Biochemist: A lysine on one of the target's helices faces a pair of aspartates on the binder. What are these proteins?

Structural biologist: The target is a toxin from Actinomycetes, possibly just one domain of it, and the binder is a 68-residue minibinder. All structures and binding outcomes here are computed predictions, not measurements.

Biochemist: The target sequence is MRVYILPRVHKRHPELTDEDVLTAFHSVMVDARRNNETWVCIGLDSRGRNVEIVYKQIGEDVLIYHAMTPPTKKIKTELAKRRY

The starting binder is MNYTEKEVFKLFGKTIQKIIEAPSLVEFLDGRDEFVEVLHKKGVSDAMTARVQLEITKLHREYLRRLQ

Modelled complex:
């Protein structure tokens, strides 16, 4: 499995390095699938922060096109409705 | 200062218990968001902060499981 992070993720959110995003992605505590091949999740990064991540599953690979910390209330609420 | 995991749990025991017993996912995640800042201001290292937050998550899951 390869994990790709769009360059715009860290440009929009300079508080997150690629390492922070990858660490959070590999330690996901809660996730949910949206209506397409898109997933939403929250993980814990190497600094102990909650990171929200939106990604697509592409075959065996993953494309992360959104990540930020701290997570938005909208994403927390969305995950609570689907997985709590 | 190099705080150990046990020292962090001792220093912040009441705060940690409140996060573990959060009644919803939103309250749990809000608690972890707030607690990371508390730990960083106390001078807890990034690695120990991550370790503590992972242990809190494990304990929260165990708490929820016991409610079932």
């Amino acid at each position: 499995m390869r994990v790709y992070i769009l360059p715009r993720v860290h440009k929009r959110h300079p508080e997150l390095t690629d390492e922070d995003v990858l660490t959070a992605f590999h330690s996901v505590m809660v996730d949910a699938r949206r209506n397409n091949e898109t997933w939403v999740c929250i993980g814990l990064d190497s600094r102990g922060r909650n990171v929200e991540i939106v990604y697509k599953q592409i075959g065996e690979d993953v494309l992360i096109y959104h990540a930020m910390t701290p997570p938005t209330k909208k994403i927390k609420t969305e995950l609570a409705k689907r997985r709590y | 200062m190099n705080y150990t995991e046990k020292e962090v749990f001792k220093l912040f025991g009441k705060t940690i218990q409140k996060i573990i017993e959060a009644p919803s996912l939103v309250e749990f995640l809000d608690g972890r968001d707030e607690f990371v800042e508390v730990l960083h201001k106390k001078g807890v290292s990034d690695a120990m902060t991550a370790r503590v937050q992972l242990e809190i998550t494990k304990l929260h899951r165990e708490y929820l499981r016991r409610l079932q």

How do they meet?

Structural biologist: The binder's second helix lies by that lysine, Lys76, and the target's Asn50 and Ile42. Its third helix runs past the target's Arg47, Leu44 and Met29. Each mutant changes the binder and is compared with the running best, initially the starting design.

Biochemist: What does Leu29Tyr/Asp46Glu do?

Structural biologist: Predicted affinity falls sharply, and no reliable complex emerges. Leu29, on the second helix, normally rests against the target's Ile42 and Lys76, while Asp46, on the third, pairs with its Arg47. Tyrosine may be too bulky, but the mutations cannot be separated here.

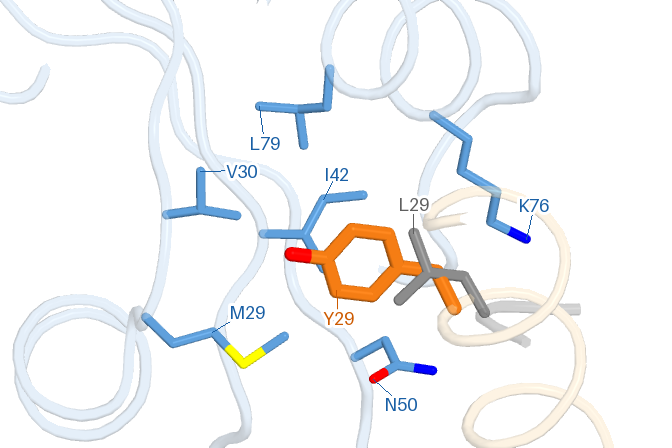
Leu29Tyr near the target's Ile42, Asn50 and Lys76, with the old side chain gray, the new one orange and target residues blue. Throughout, dashed lines are the polar contacts of just the one model drawn; the text counts only contacts that most of the models share.

Biochemist: And Leu54Asn, on the third helix?

Structural biologist: It is predicted to be helpful and becomes the running best. Leucine lies against the target's Leu44, whereas asparagine only grazes it. A polar residue may suit a partly exposed position, though the contacts don't explain the gain.

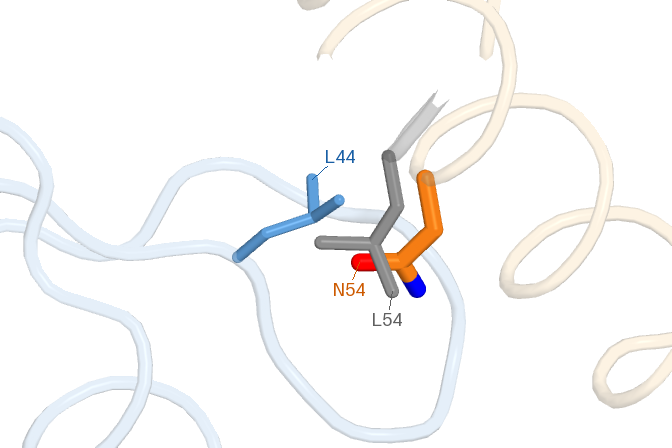
Leu54Asn beside the target's Leu44.

Biochemist: What about Val26Ile/Leu29Met?

Structural biologist: It comes out far behind in the prediction, without a trustworthy binding mode. Both original residues touch the target's Lys76 from the second helix. The replacements remain hydrophobic, so shape may matter here as well as greasiness.

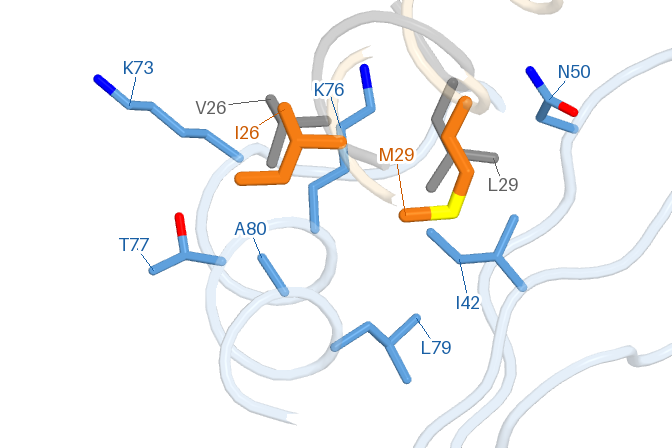
Leu29Met and Val26Ile near the target's Ile42, Lys73 and Lys76.

Biochemist: How does Thr57Met fare?

Structural biologist: Predicted affinity falls. From the third helix, threonine just brushes the target's Met29 and Leu44, and methionine makes fuller contact with Met29. However, the binder's Arg32 loses contact with Leu44, so the longer side chain may disturb the neighboring fit.

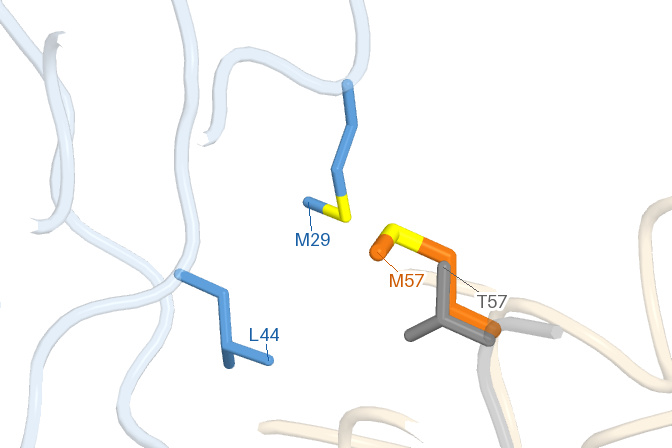
Thr57Met beside the target's Met29 and Leu44.

Biochemist: Take Asp33Glu/Asp46Asn/Ala50Lys.

Structural biologist: The combination is predicted to be very harmful. On the second helix, Glu33 keeps aspartate's bonds to the target's Asn50 and Lys76 and also reaches its Pro70 and Pro71. On the third, Asn46 still touches the target's Arg47, but Lys50 trades alanine's contact there for the target's Thr23 and Ser46. Removing an acid and adding a base near an arginine could be unfavorable.

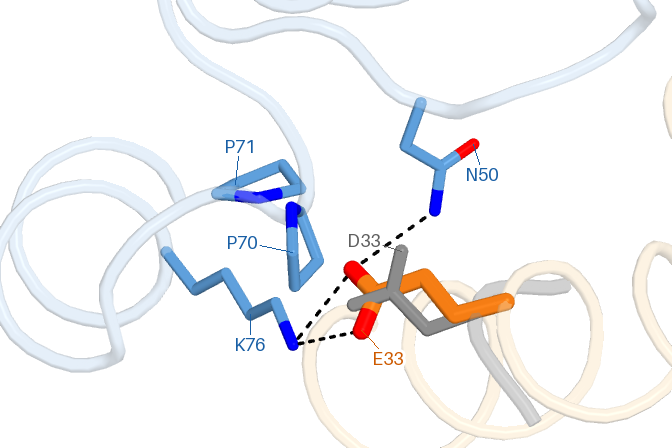
Asp33Glu among the target's Asn50, Pro70, Pro71 and Lys76.

Biochemist: What happens with Ser24Thr/Val36His?

Structural biologist: Predicted affinity rises, and both mutations join the running best. Position 24, in a binder loop, has no lasting target contact either way. On the second helix, valine only skims the target's Arg47, Gly48 and Arg49, while histidine settles against Arg49. That is a plausible source of the gain, though neither mutation appears alone.

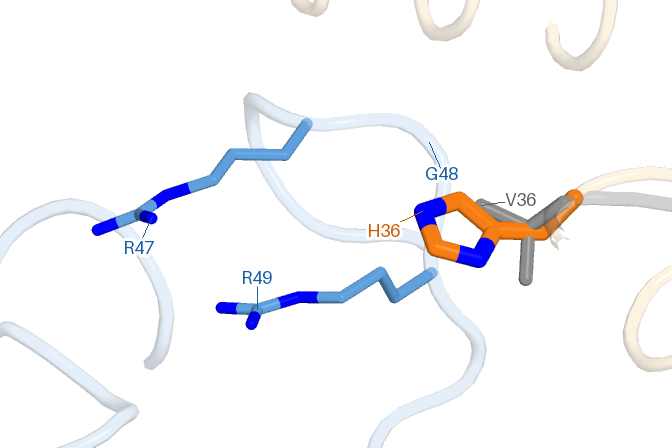
Val36His beside the target's Arg47, Gly48 and Arg49.

Biochemist: And Thr57Leu?

Structural biologist: This mutant comes out behind in the prediction. Leucine touches the target's Met29, as threonine now does. Some contacts appear elsewhere, but the binder's Arg32 loses its close fit against the target's Leu44 and Asn50. As with methionine, extra bulk at 57 may sit poorly alongside that arginine.

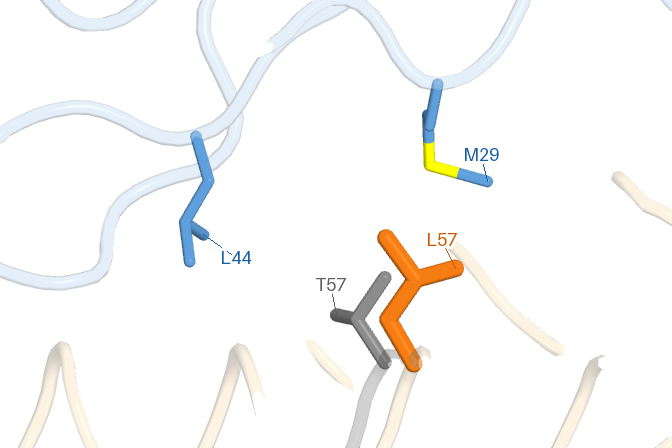
Thr57Leu next to the target's Met29 and Leu44.

Biochemist: What of His40Lys/Asn54Gln/Thr57Leu?

Structural biologist: Predicted affinity falls a long way. Neither residue at 40, on the second helix, holds on to the target. Gln54 and Leu57 touch the target's Leu44 and Met29 respectively, like their predecessors. The binder's Gln53, though, loses its hydrogen bond to the backbone of the target's Gly48, which may contribute.

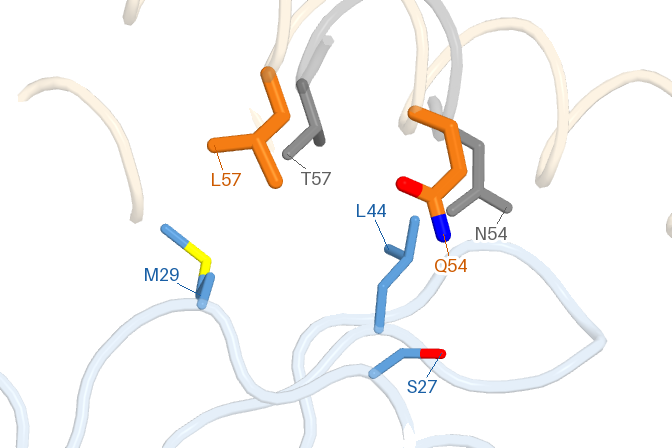
Asn54Gln and Thr57Leu near the target's Ser27, Met29 and Leu44.

Biochemist: What does Asp46Glu do by itself?

Structural biologist: It is predicted to be harmful. In the running best, aspartate simply leans on the target's Arg47, and glutamate adds a salt bridge. The contacts don't account for the loss, although an exposed ion pair often earns little, since water competes for both charges.

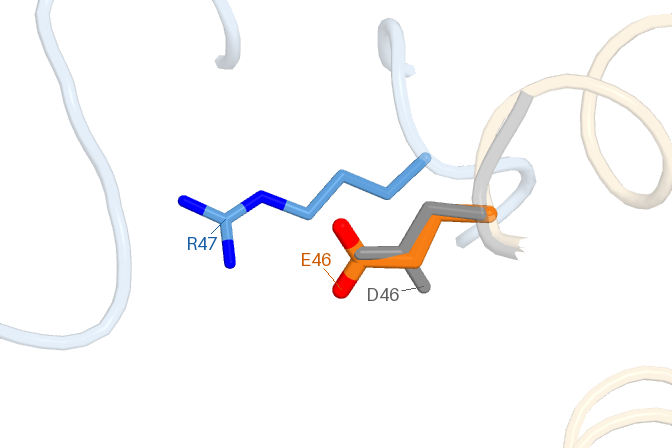
Asp46Glu facing the target's Arg47.

Biochemist: And Arg32Phe, on the second helix?

Structural biologist: A large fall in predicted affinity follows. Phenylalanine covers the target's Leu44 and Asn50 as arginine does, but cannot hydrogen-bond to Asn50. The bonds from the binder's Leu29 backbone to Asn50 and from its Gln53 to the target's Gly48 also vanish. This spot seems to need a polar partner.

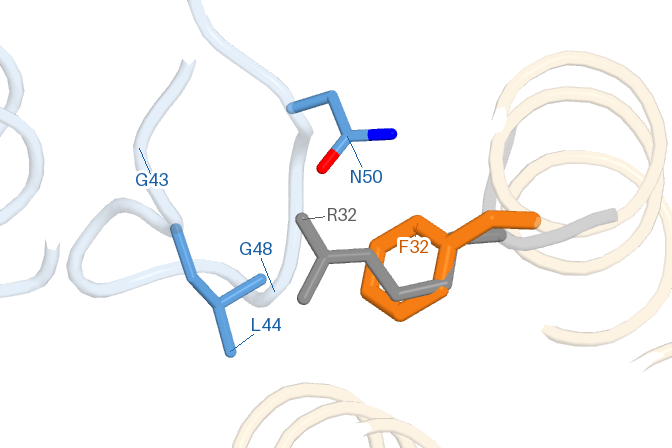
Arg32Phe near the target's Leu44, Gly48 and Asn50.

Biochemist: How about Arg32Val/Asp46Gln?

Structural biologist: The pair comes out behind in the prediction. Valine touches the target's Asn50 without hydrogen bonding and no longer reaches its Leu44, while Gln46 stays against its Arg47. The binder's His60 also lets go of the target's Tyr84. That fits a need for polarity at 32, but the glutamine may share the blame.

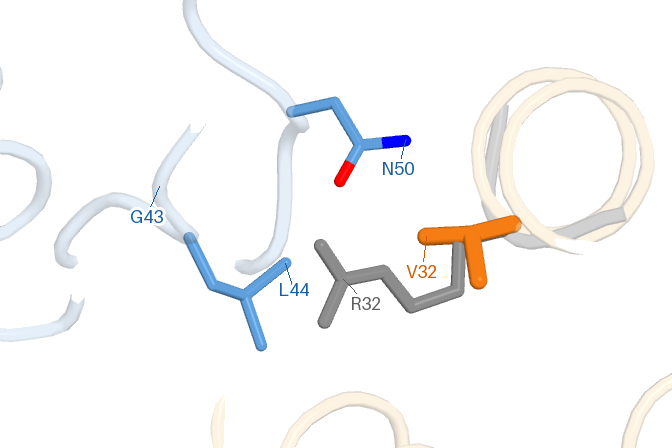
Arg32Val near the target's Gly43, Leu44 and Asn50.

Biochemist: What comes of Asp46Glu/Thr49Lys/Asn54Ser?

Structural biologist: It is predicted to be severely harmful, leaving the binder's placement uncertain. All lie on the third helix, where Asp46 meets the target's Arg47, Thr49 grazes its Arg47 and Gly48, and Asn54 now rests on its Leu44. Glu46 is already unfavorable alone, and a lysine near Arg47 could add repulsion.

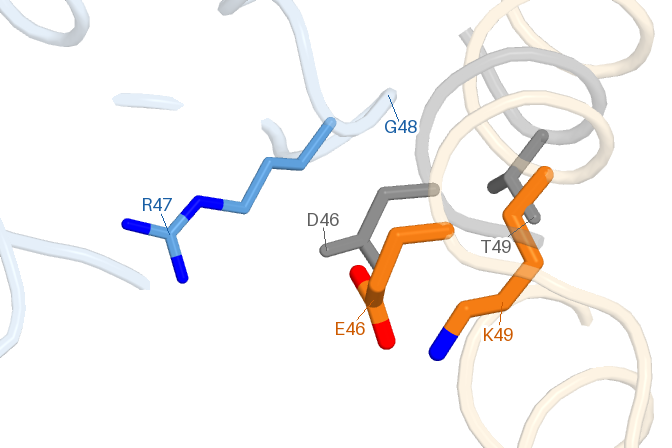
Asp46Glu and Thr49Lys by the target's Arg47 and Gly48.

Biochemist: And Leu25Met?

Structural biologist: Predicted affinity falls. Leucine, early in the second helix, nestles among the target's Leu79, Ala80 and Tyr84. Methionine keeps Leu79 and Ala80 but loses the tyrosine, suggesting that leucine's branched tip fills this hydrophobic patch better.

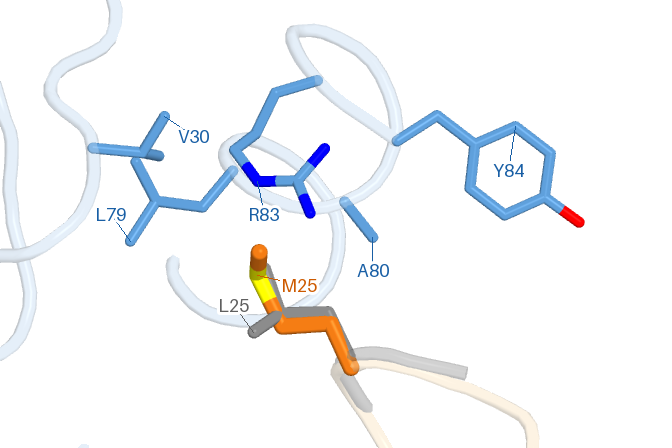
Leu25Met among the target's Val30, Leu79, Ala80 and Tyr84.

Biochemist: What about Phe28Tyr/Arg32Ser/Thr57Leu?

Structural biologist: It comes out ahead in the prediction, and all three mutations enter the running best. Tyr28, on the second helix, only brushes the target's Met29 and Tyr84, as phenylalanine does. Ser32 keeps the hydrogen bond to the target's Asn50 but leaves its Leu44, and Leu57 now touches both Met29 and Leu44. Since Thr57Leu alone is unfavorable, the small serine may be making room for it, although the tyrosine could also contribute.

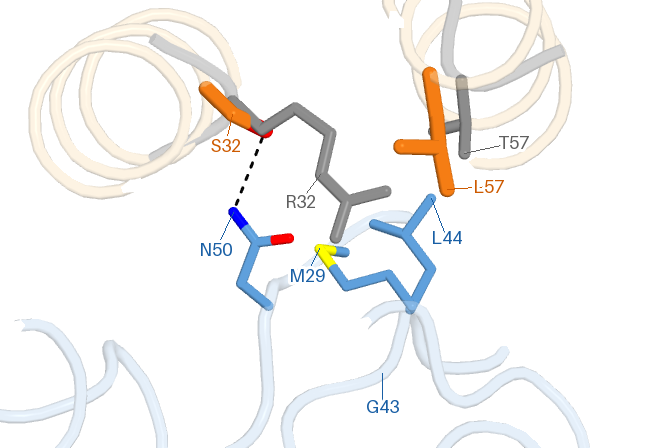
Arg32Ser and Thr57Leu with the target's Met29, Leu44 and Asn50.

Biochemist: How does Leu25Val/Leu29Val/Gln53Thr compare?

Structural biologist: Predicted affinity falls steeply. Val25 loses the target's Leu79 and Ala80, Val29 exchanges the target's Met29 for its Pro71, and Thr53, on the third helix, lacks glutamine's hydrogen bond to the target's Gly48. The salt bridge from the binder's Asp33 to the target's Lys76 goes too. These shorter side chains probably lack the necessary reach, though their individual costs are unknown.

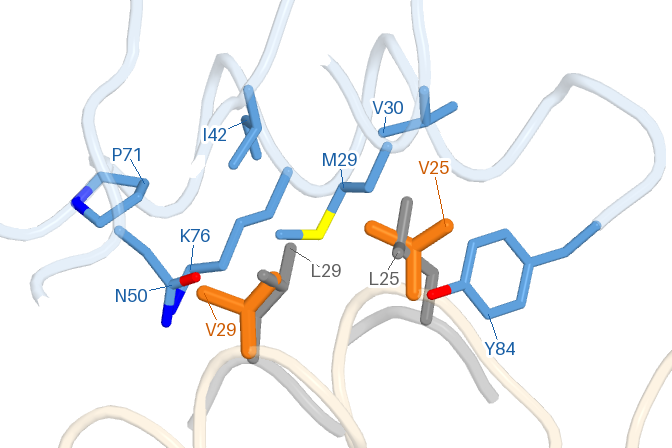
Leu29Val and Leu25Val near the target's Val30, Ile42, Lys76 and Tyr84.

Biochemist: And Glu34Ala/His40Lys/Asn54Gln?

Structural biologist: That is predicted to be harmless, with essentially no change, so the running best stands. Positions 34 and 40, on the second helix, make no persistent target contact before or after, and Gln54 meets the target's Leu44 just as asparagine does. The earlier fall with Lys40 and Gln54 may therefore depend on the surrounding sequence.

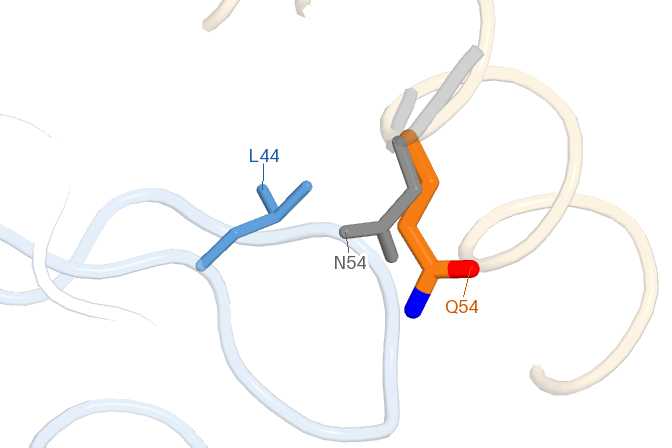
Asn54Gln beside the target's Leu44.

Biochemist: What does Asp33Leu/Asp46Gln/Ala50Asn do?

Structural biologist: It lands far behind in the prediction, with no dependable docking arrangement. Asp33 normally hydrogen-bonds to the target's Asn50 and forms a salt bridge with its Lys76, and leucine can do neither. That is a likely cost, but the mutations at 46 and 50 also alter the surface facing the target's Arg47.

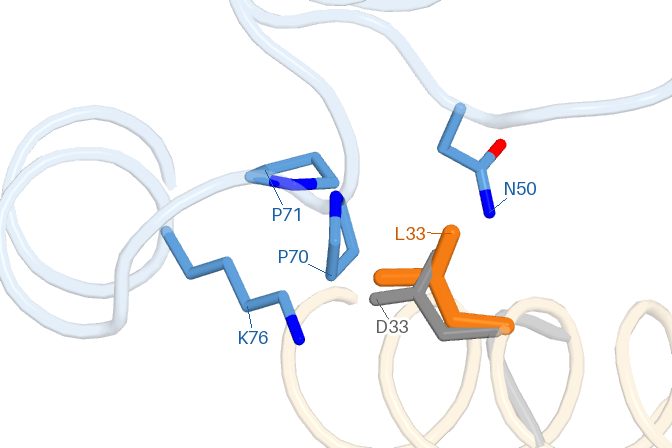
Asp33Leu, laid onto the earlier design's pose, near the target's Asn50, Pro70 and Lys76.

Biochemist: And Tyr28Ile?

Structural biologist: Predicted affinity falls heavily. Tyrosine makes only glancing contact with the target's Met29 and Tyr84, and isoleucine makes none that lasts. So small a change in contacts doesn't explain the result; perhaps an aromatic ring supports the binder's own fold.

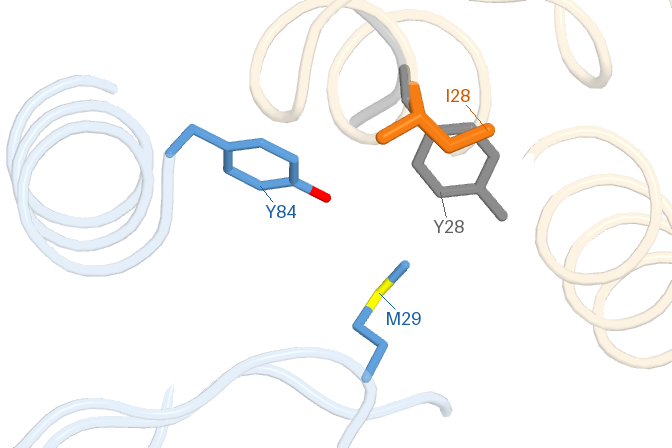
Tyr28Ile near the target's Met29 and Tyr84.

Biochemist: Which design is best overall?

Structural biologist: The one carrying Ser24Thr/Phe28Tyr/Arg32Ser/Val36His/Leu54Asn/Thr57Leu. It comes out far ahead of the start in the prediction, and its interface is modelled with confidence.

Its sequence is MNYTEKEVFKLFGKTIQKIIEAPTLVEYLDGSDEFHEVLHKKGVSDAMTARVQNEILKLHREYLRRLQ

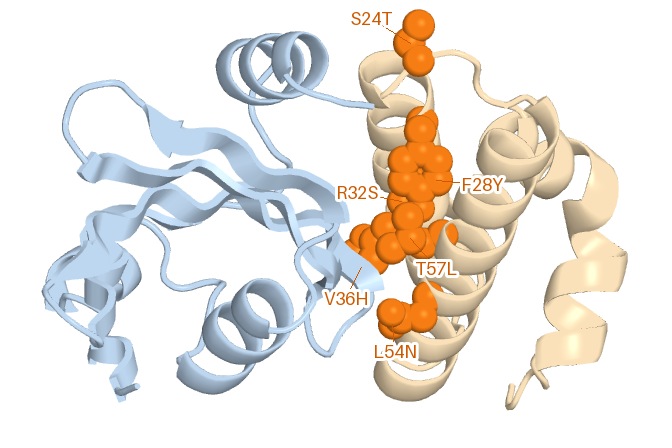
The whole final complex, with the target pale blue, the binder pale orange and side chains that differ from the start as orange spheres.

Biochemist: So what does this target want from a binder?

Structural biologist: The predictions favor leucines at binder positions 25 and 29, the first against the target's Val30, Leu79, Ala80 and Tyr84, the second against its Met29, Ile42 and Lys76. Beside them, the binder's Asp30 and Asp33 pair with Lys76, while its Asp33 and Ser32 hydrogen-bond to the target's Asn50. Leucine at 57 is favored over threonine only in the company of Ser32 and Tyr28.

Around that core, the preferred binder has histidine at 36 against the target's Arg49, aspartate at 46 and alanine at 50 by its Arg47, glutamine at 53 reaching its Gly48 backbone, and an amide at 54 beside its Leu44. The binder's His60 and Leu64 meet the target's Tyr84, and its Arg61 bonds to the backbone of the target's Met29, though no mutant tests those positions.

The predictions argue against replacing the leucines at 25 and 29, putting nonpolar side chains at 32 or 33, lengthening the acid at 46, or removing the ring at 28. Lysines near the target's Arg47 also look risky. Some of these warnings rest on combined mutations, so they are less certain than those for 25, 28, 32 and 46.